The target here is a metallopeptidase family protein from Actinomycetes, shown as a single stretch that may be only one domain of it. The binder is a minibinder of 63 residues: a few strands followed by one long helix. Every structure and every outcome described below was computed, and nothing was measured at the bench.

Target sequence: MPRWRSRAEDFDAAALEAFAEIDQHWHTRLQHLDLAVDMVPRMRLRPGESWPEEVVADGLVPLARLVPAGVDRSGQPTRARLVLFRRPLTRRAPDPDDLRDLIYSVLVELVSQHLEISPDEVESGPDGP
Starting design: LHPYEYVVEFDYIDPVTGRTYPVRNESKLFLRPDYKDPEQVVRNHAPETRESLIEHVEWLLRQ

In its modelled pose, the starting design laid its second strand along a strand of the target. The binder's K28 and F30 made backbone hydrogen bonds with the target's V37 and L35, while the side chain of K28 formed a salt bridge with the target's D12. Just after that strand, the binder's R32 reached into a pocket lined by the target's F19 and Q31 and paired with the target's D23. The binder's helix crossed a patch rich in arginine, where E51 met the target's R73, and S52, L53 and H56 rested on the target's R42. That left two surfaces to explore: a strand edge with acidic residues nearby, and a strongly positive patch under the helix.

The first mutant carried L53A. L53 sits on the binder's helix, where it rested against the target's R42. In terms of binding, L53A was a predicted improvement over the starting design, and it became the current lead. A53 itself only grazed the target's V40, and the helix lost contacts with R42 and R44. In exchange, the binder's E26 gained a backbone hydrogen bond with the target's M39, and R32 gained one to the backbone of Q31. The smaller side chain may have let the binder settle differently, though the contacts don't fully explain the gain.

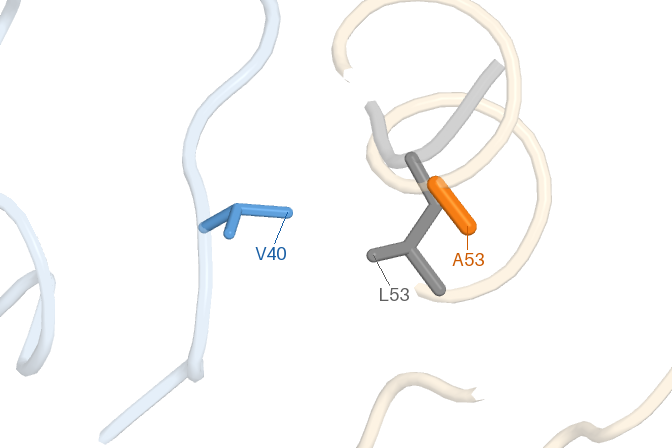
Close-up of L53A near the target's V40, with the old side chain in gray, the new one in orange and the target's residues in blue. These views use one predicted model apiece and draw its polar contacts as dashes; a bond that most other predictions lack is treated as absent in the text.

The next mutant combined L1Q and H56Y. At the binder's first position, L1 touched the target's L16 and F19; on the helix, H56 lay against the target's V40. The predicted effect of L1Q and H56Y on binding was favorable, and both were carried forward. Y56 now covered the target's V40, P41 and M43, while Q1 kept only L16. The binder's Q40 also picked up hydrogen bonds to D72 and to the backbone of P77. The larger aromatic ring probably suits that mostly hydrophobic spot, but the two replacements were not tested apart.

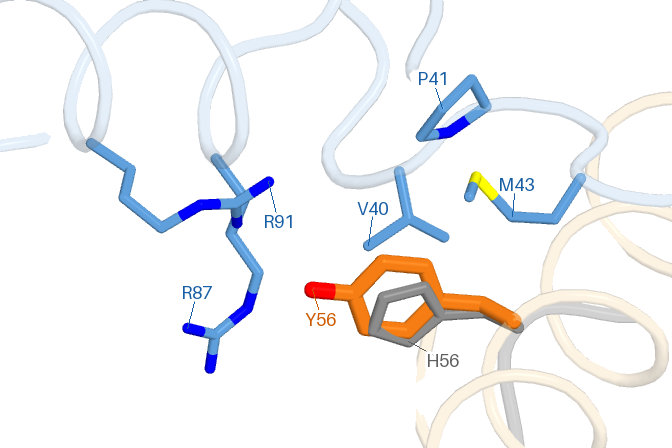
Close-up of H56Y beside the target's V40, P41 and M43.

Then came N25V, E48Y and E58N together. N25, on the second strand, made a hydrogen bond to the backbone of the target's V40. On the helix, E48 formed salt bridges with the target's R42 and R65, and E58 formed one with R44. When it came to this trio, predicted binding to the target got worse, and the current lead stayed. V25 touched M39, and Y48 found real contacts with D38, V40 and R42, plus hydrogen bonds to the backbone of M39 and V40. N58 had no lasting contact. A likely reason is that two negative charges had been taken away from the target's arginines.

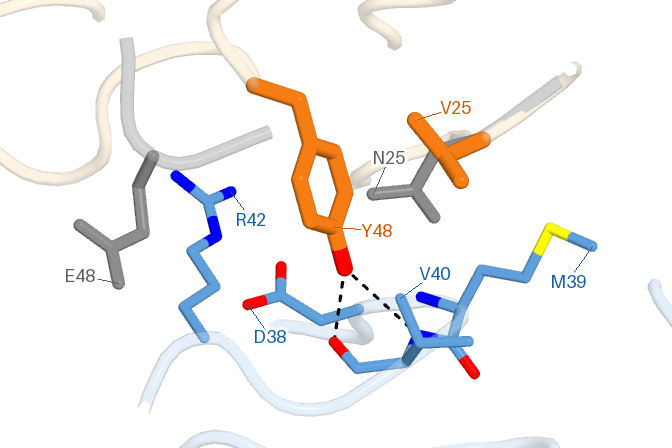
Close-up of N25V and E48Y near the target's D38, M39, V40 and R42.

P47E was tried alone. P47 sits at the start of the binder's helix and had no steady contact with the target. This replacement is worth a look, because it was predicted to impair binding badly, and it was dropped. E47 did form a salt bridge with the target's R73, but the whole pose shifted. The binder's E26 lost its backbone bond with M39, L29 left A36 and F30 left V37. The new charge pair apparently did not repay what the strand gave up.

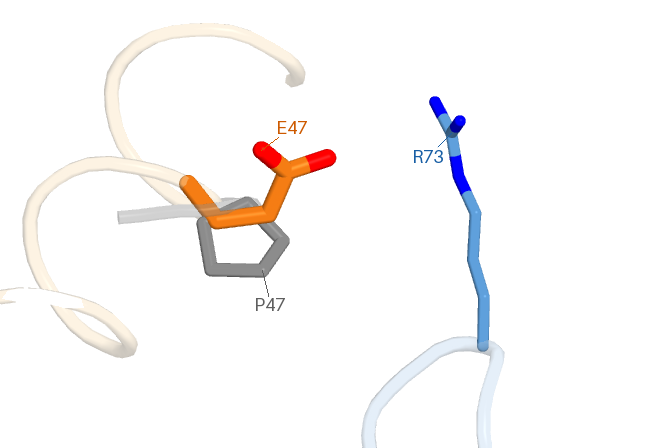
Close-up of P47E and the target's R73.

The following mutant held E26I, K28R and S52R. E26 had a backbone bond with the target's M39 and a salt bridge with R86. K28 paired with D12 and made a backbone bond with V37. S52, on the helix, lay against V40, P41 and R42 and made a hydrogen bond to the backbone of R42. In terms of binding, the trio was predicted to be a large step backward from the current lead, which stayed in place. The model settled on no reliable pose, so there are no new contacts to describe. S52R does put a positive charge beside the target's R42, a plausible source of repulsion, though the three cannot be separated.

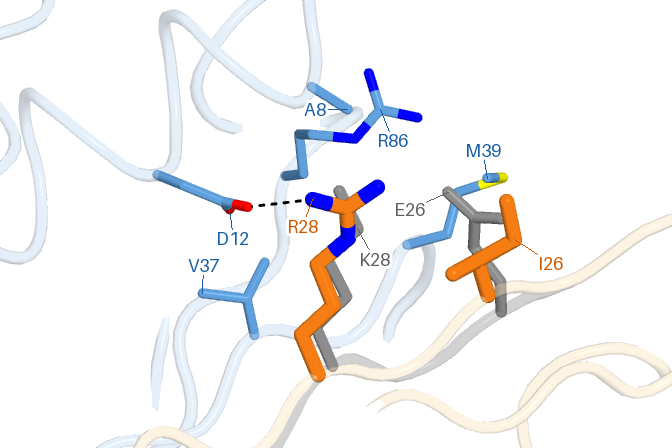
Close-up of E26I and K28R near the target's A8, D12, V37, M39 and R86.

R24H, Q40E and Y56F came next. R24 only brushed the target's M39; Q40 made hydrogen bonds to D72 and to the backbone of P77; Y56 covered V40, P41 and M43. The predicted effect of the three on binding was strongly detrimental, and none was kept. H24 sat more firmly against M39, but F56 no longer reached M43, and the binder's E55 lost its salt bridge with R42. E40 placed a negative charge close to the target's D72, also negative, and that repulsion may be part of the problem.

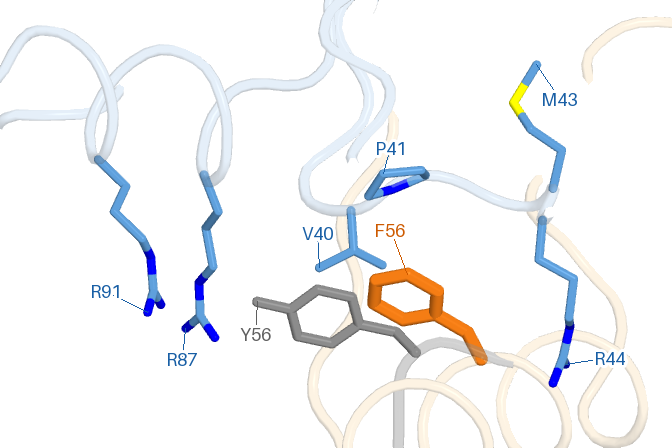
Close-up of Y56F near the target's V40, P41, M43 and R44.

Q1R was then paired with A53G. Q1 rested on the target's L16, and A53 had only a slight contact with V40. Now, when it came to Q1R with A53G, predicted binding got worse, and the current lead held. R1 hardly reached L16, G53 touched V40 as lightly as before, and the binder's Y56 lost M43. A charged side chain is a poor match for a leucine, which may have contributed.

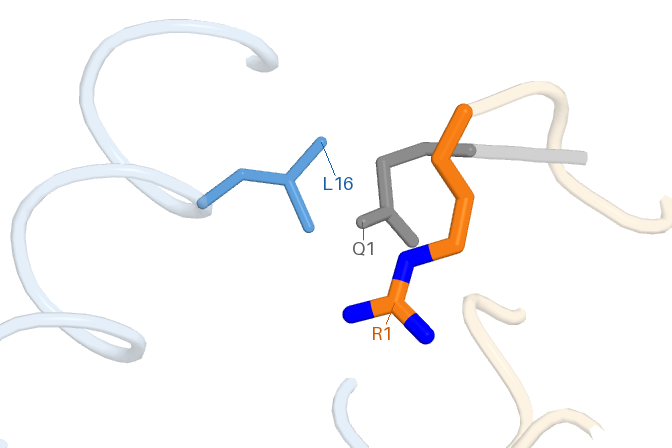
Close-up of Q1R beside the target's L16.

The next mutant neutralized two acids on the helix, E48Q and E51Q, and added A53S. E48 had salt bridges with the target's R42 and R65, E51 had one with R42, and A53 grazed V40. The set is worth a look, because it was predicted to impair binding, and it was not carried forward. Q51 still lay against R42, Q48 made only faint contact with R42 and R65, and S53 behaved like A53. Glutamine is close to glutamate in size but has no charge, so the lost salt bridges are the likeliest reason.

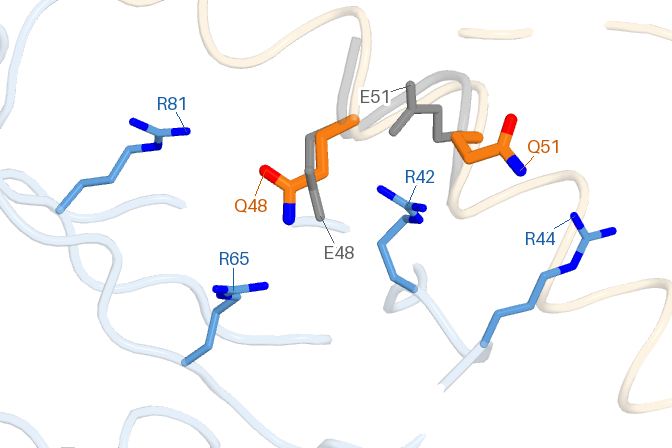
Close-up of E48Q and E51Q near the target's R42, R44, R65 and R81.

N25Y was tested by itself. N25 made its hydrogen bond to the backbone of the target's V40. In terms of binding, N25Y was predicted to be a large step backward from the current lead, and it was set aside. Y25 kept that hydrogen bond and added contact with V40's side. Elsewhere, the binder's H45 lost the target's D38, and Q40 lost D72. The bulkier side chain may have cost the helix those contacts.

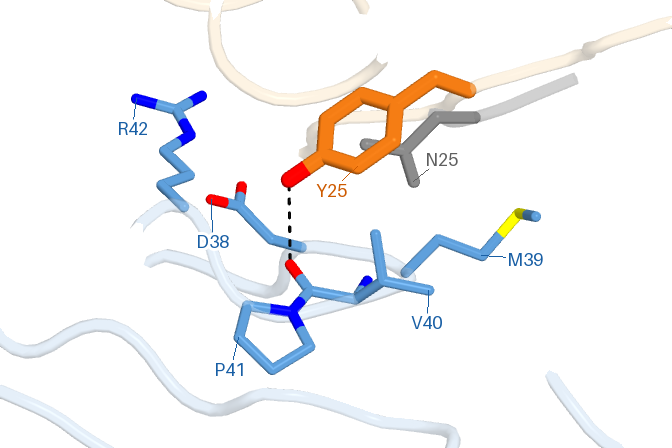
Close-up of N25Y near the target's D38, M39, V40, P41 and R42.

R32P, H45S and E55K followed. R32 had the richest set of contacts on the binder: F19 and Q31, a salt bridge with D23, side-chain hydrogen bonds to the backbone of L30 and L33, and a bond from its own backbone to the target's D34. H45 made hydrogen bonds to D38 and R81. E55 paired with R42 and touched M43 and R44. The predicted effect on binding was strongly detrimental, and the current lead stayed. No trustworthy pose emerged. R32P removes the charge facing D23 and E55K reverses one facing R42, so charge is a reasonable suspect.

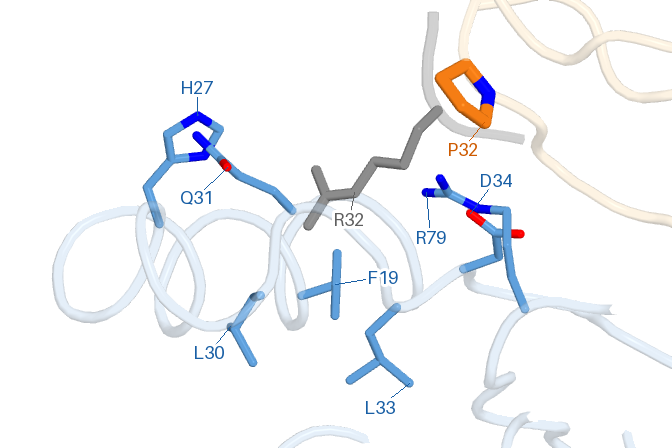
Close-up of R32P near the target's F19, L30, Q31, L33 and D34.

N25Y returned alongside K28Y and R32H. The old residues had the contacts already described: N25 with V40's backbone, K28 with D12 and V37, and R32 in its pocket around D23. When it came to this combination, predicted binding got much worse, and nothing was carried forward. Again the model gave no dependable pose. K28Y discards the positive charge facing D12, and histidine is smaller and less reliably charged than arginine, so weaker pairing with the target's acids is a fair guess.

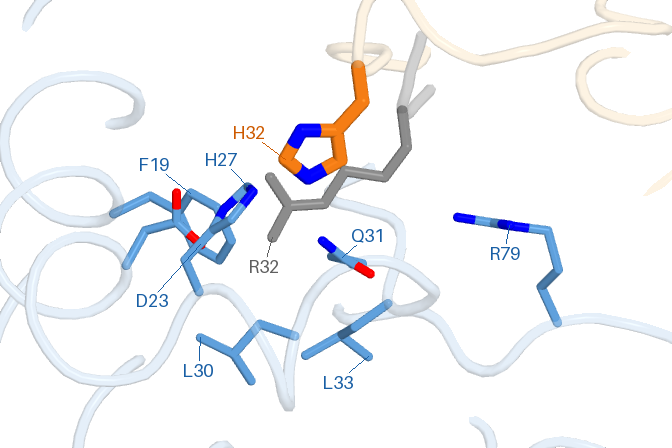
Close-up of R32H near the target's F19, D23, L30, Q31 and L33.

The next mutant carried E51L and E58S. On the helix, E51 had a salt bridge with the target's R42, and E58 had one with R44. The pair is worth a look, because it was predicted to impair binding badly, and the current lead was kept. Neither L51 nor S58 held any steady contact. The binder's F10 and Y12 moved onto V40, but Q1 left L16 and S52 lost its bond to R42's backbone. Removing two negative charges from an arginine-rich patch probably hurt.

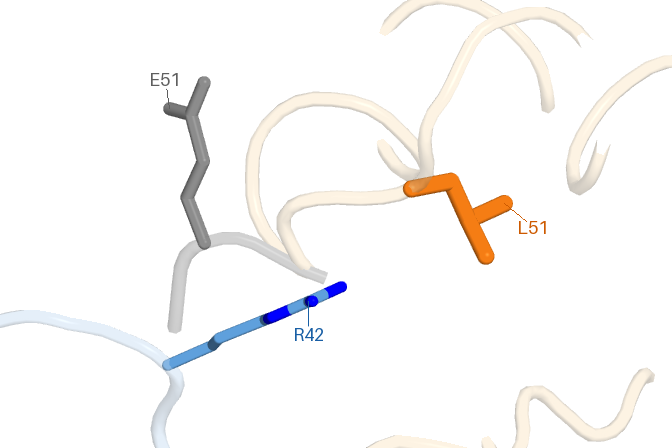
Close-up of E51L near the target's R42.

N25Y, P47E and A53L were then combined. N25 held V40's backbone, P47 touched nothing, and A53 grazed V40. In terms of binding, the trio was a predicted improvement over the current lead, and it became the new one. Y25 now lay against the target's D38, V40 and R42, with hydrogen bonds to R42 and to V40's backbone. L53 rested on R42 again, as in the starting design, while E47 touched nothing. The binder's E51 paired with R73, and S52 and Y56 both met R42. Y25 and L53 may work together by covering R42. N25Y and P47E had each done badly alone, so their value seems to depend on their surroundings.

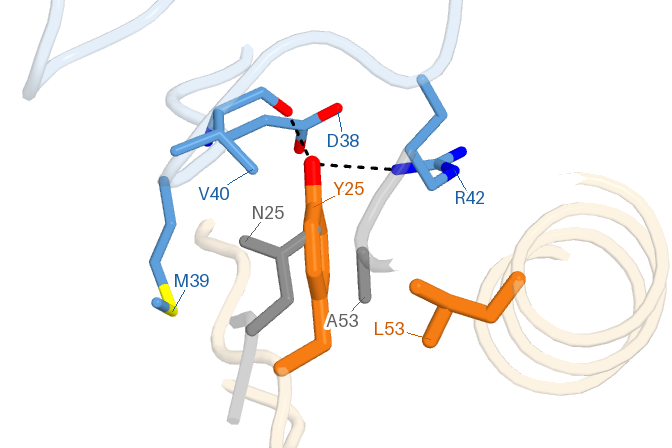
Close-up of N25Y and A53L near the target's D38, M39, V40 and R42.

I13V changed a residue on the binder's first strand with no steady contact with the target. The predicted effect on binding was neutral, and the current lead stayed. V13 touched nothing either, which fits a small change in size away from the interface.

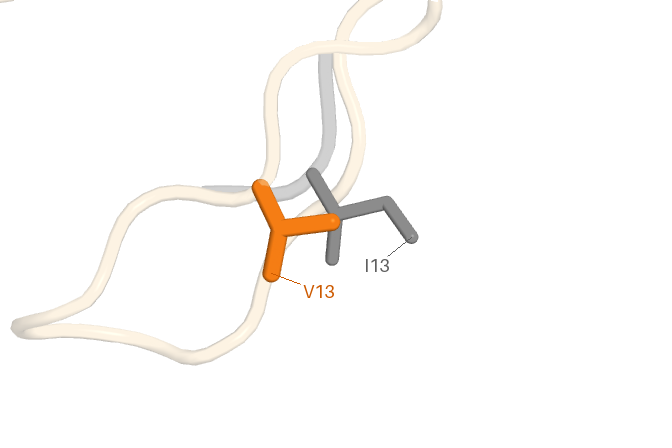
Close-up of I13V, with no target residue near enough to be drawn.

E5G altered another residue on the first strand, also without steady target contact. When it came to E5G, predicted binding stayed where it was, and the replacement was not adopted. G5 made no contact, so the lost charge had no partner on the target to miss it.

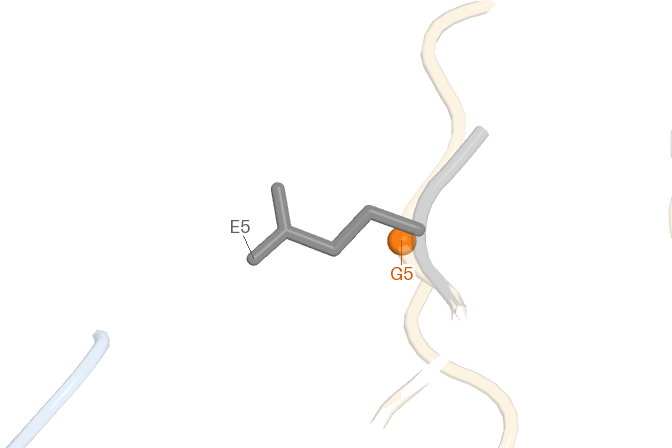
Close-up of E5G, with no target residue near enough to be drawn.

F30Y and R32L were tried together. F30 lay against the target's D12, L16 and L35, with a backbone bond to L35; R32 still filled its pocket and paired with D23. The two are worth a look, because they were predicted to impair binding, and the current lead stayed. Y30 kept all of F30's contacts and added a hydrogen bond to D12. L32 touched Q31, H32 and L33 and kept the backbone bond to the target's D34, but could not form the salt bridge. That missing charge is the likelier cause.

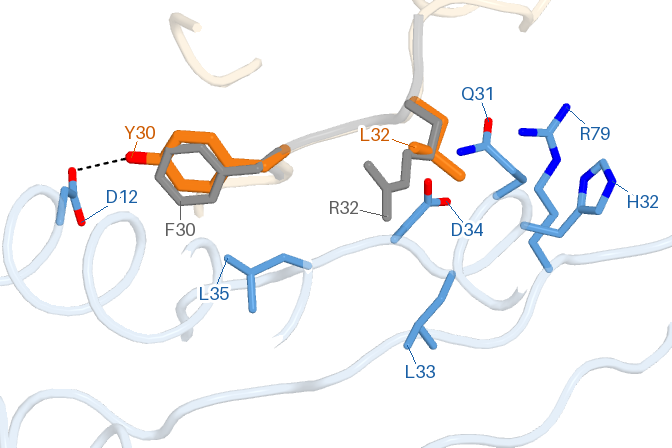
Close-up of F30Y and R32L near the target's D12, Q31, H32, L33, D34 and L35.

The next mutant joined L31N, E51Y and W59Q. L31 touched the target's D34, E51 had its salt bridge with R73, and W59, near the helix's end, lay on R44. In terms of binding, the trio was predicted to be a large step backward from the current lead, which was retained. N31 and Q59 had no steady contact, and Y51 still touched R73 but without a charge to pair. The binder's R32 also lost its backbone bond to the target's D34. Losing E51's charge and W59's broad aromatic surface together may explain much of this.

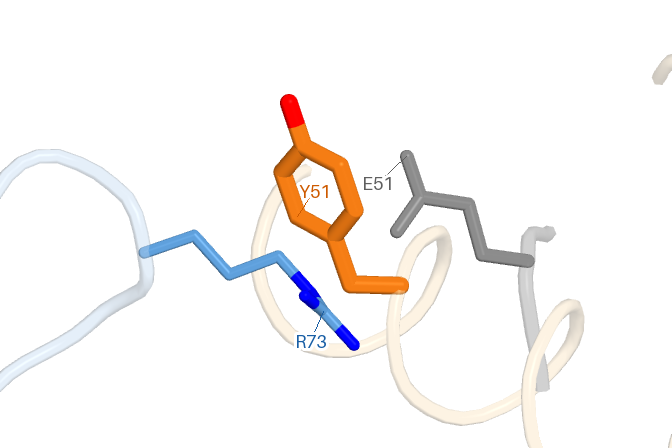
Close-up of E51Y beside the target's R73.

E26V and H45D came as a pair. E26 rested on the target's M39, and H45 on R81. The predicted effect on binding was neutral, so neither was carried forward. V26 kept M39 and regained the backbone bond to it, and D45 formed a salt bridge with R81. The contacts look slightly richer, yet they don't explain why nothing was gained.

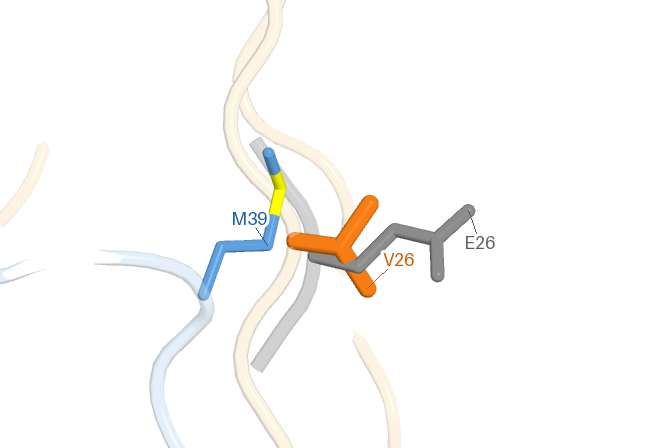
Close-up of E26V beside the target's M39.

The last mutant held H45S and V57L. H45 lay against the target's R81, and V57, on the helix, had no steady contact. When it came to this pair, predicted binding got better, and both were carried forward. S45 made a hydrogen bond to R81, the binder's L29 now touched R81 as well, and E48 paired with R42. Serine's small size may have made room there, but L57, which touched nothing, cannot be ruled out as a contributor.

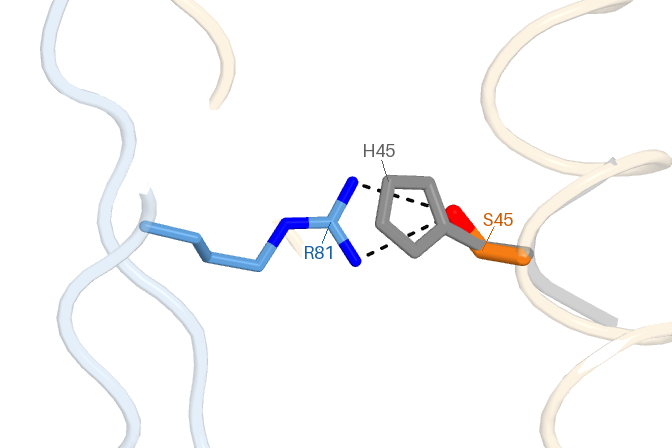
Close-up of H45S beside the target's R81.

That mutant is the overall best, and its predicted binding is far better than that of the starting design.

Final design: QHPYEYVVEFDYIDPVTGRTYPVRYESKLFLRPDYKDPEQVVRNSAEETRESLIEYLEWLLRQ

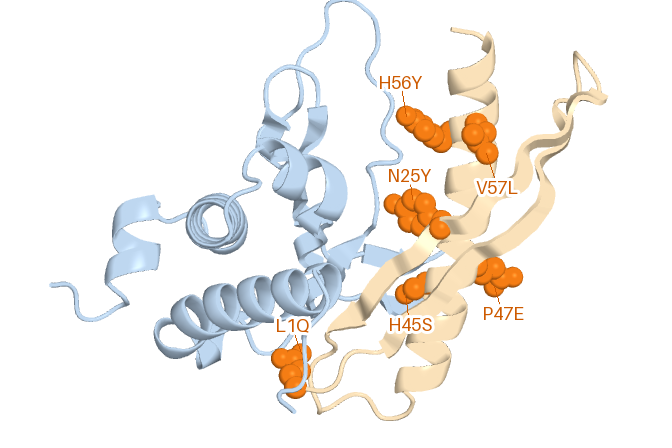
The whole final complex, with the target in pale blue, the binder in pale orange and the side chains that differ from the start as orange spheres.

What the predictions favor is a binder that matches this target's charges on both surfaces. On the strand side, keep an arginine at position 32: proline, histidine and leucine all appeared in weaker mutants, and none can replace its salt bridge with D23. Lysine at 28 suits D12, though its replacements were only tested in groups. Phenylalanine at 30 covers L16 and L35.

Under the helix, the target's R42, R44 and R73 call for acids. Every mutant that removed E48 or E51 was predicted to be weaker, always with other changes present. Large side chains also serve here: tyrosine at 56 and tryptophan at 59 lie across this patch, and tyrosine at 25 with leucine at 53 did well together, although tyrosine at 25 did poorly alone. Near R81, a small polar serine at 45 looks promising.

Avoid adding positive charge beside R42, negative charge beside D72, or a charged residue against L16. Positions 5 and 13 face away from the target, and the changes tried there made no predicted difference.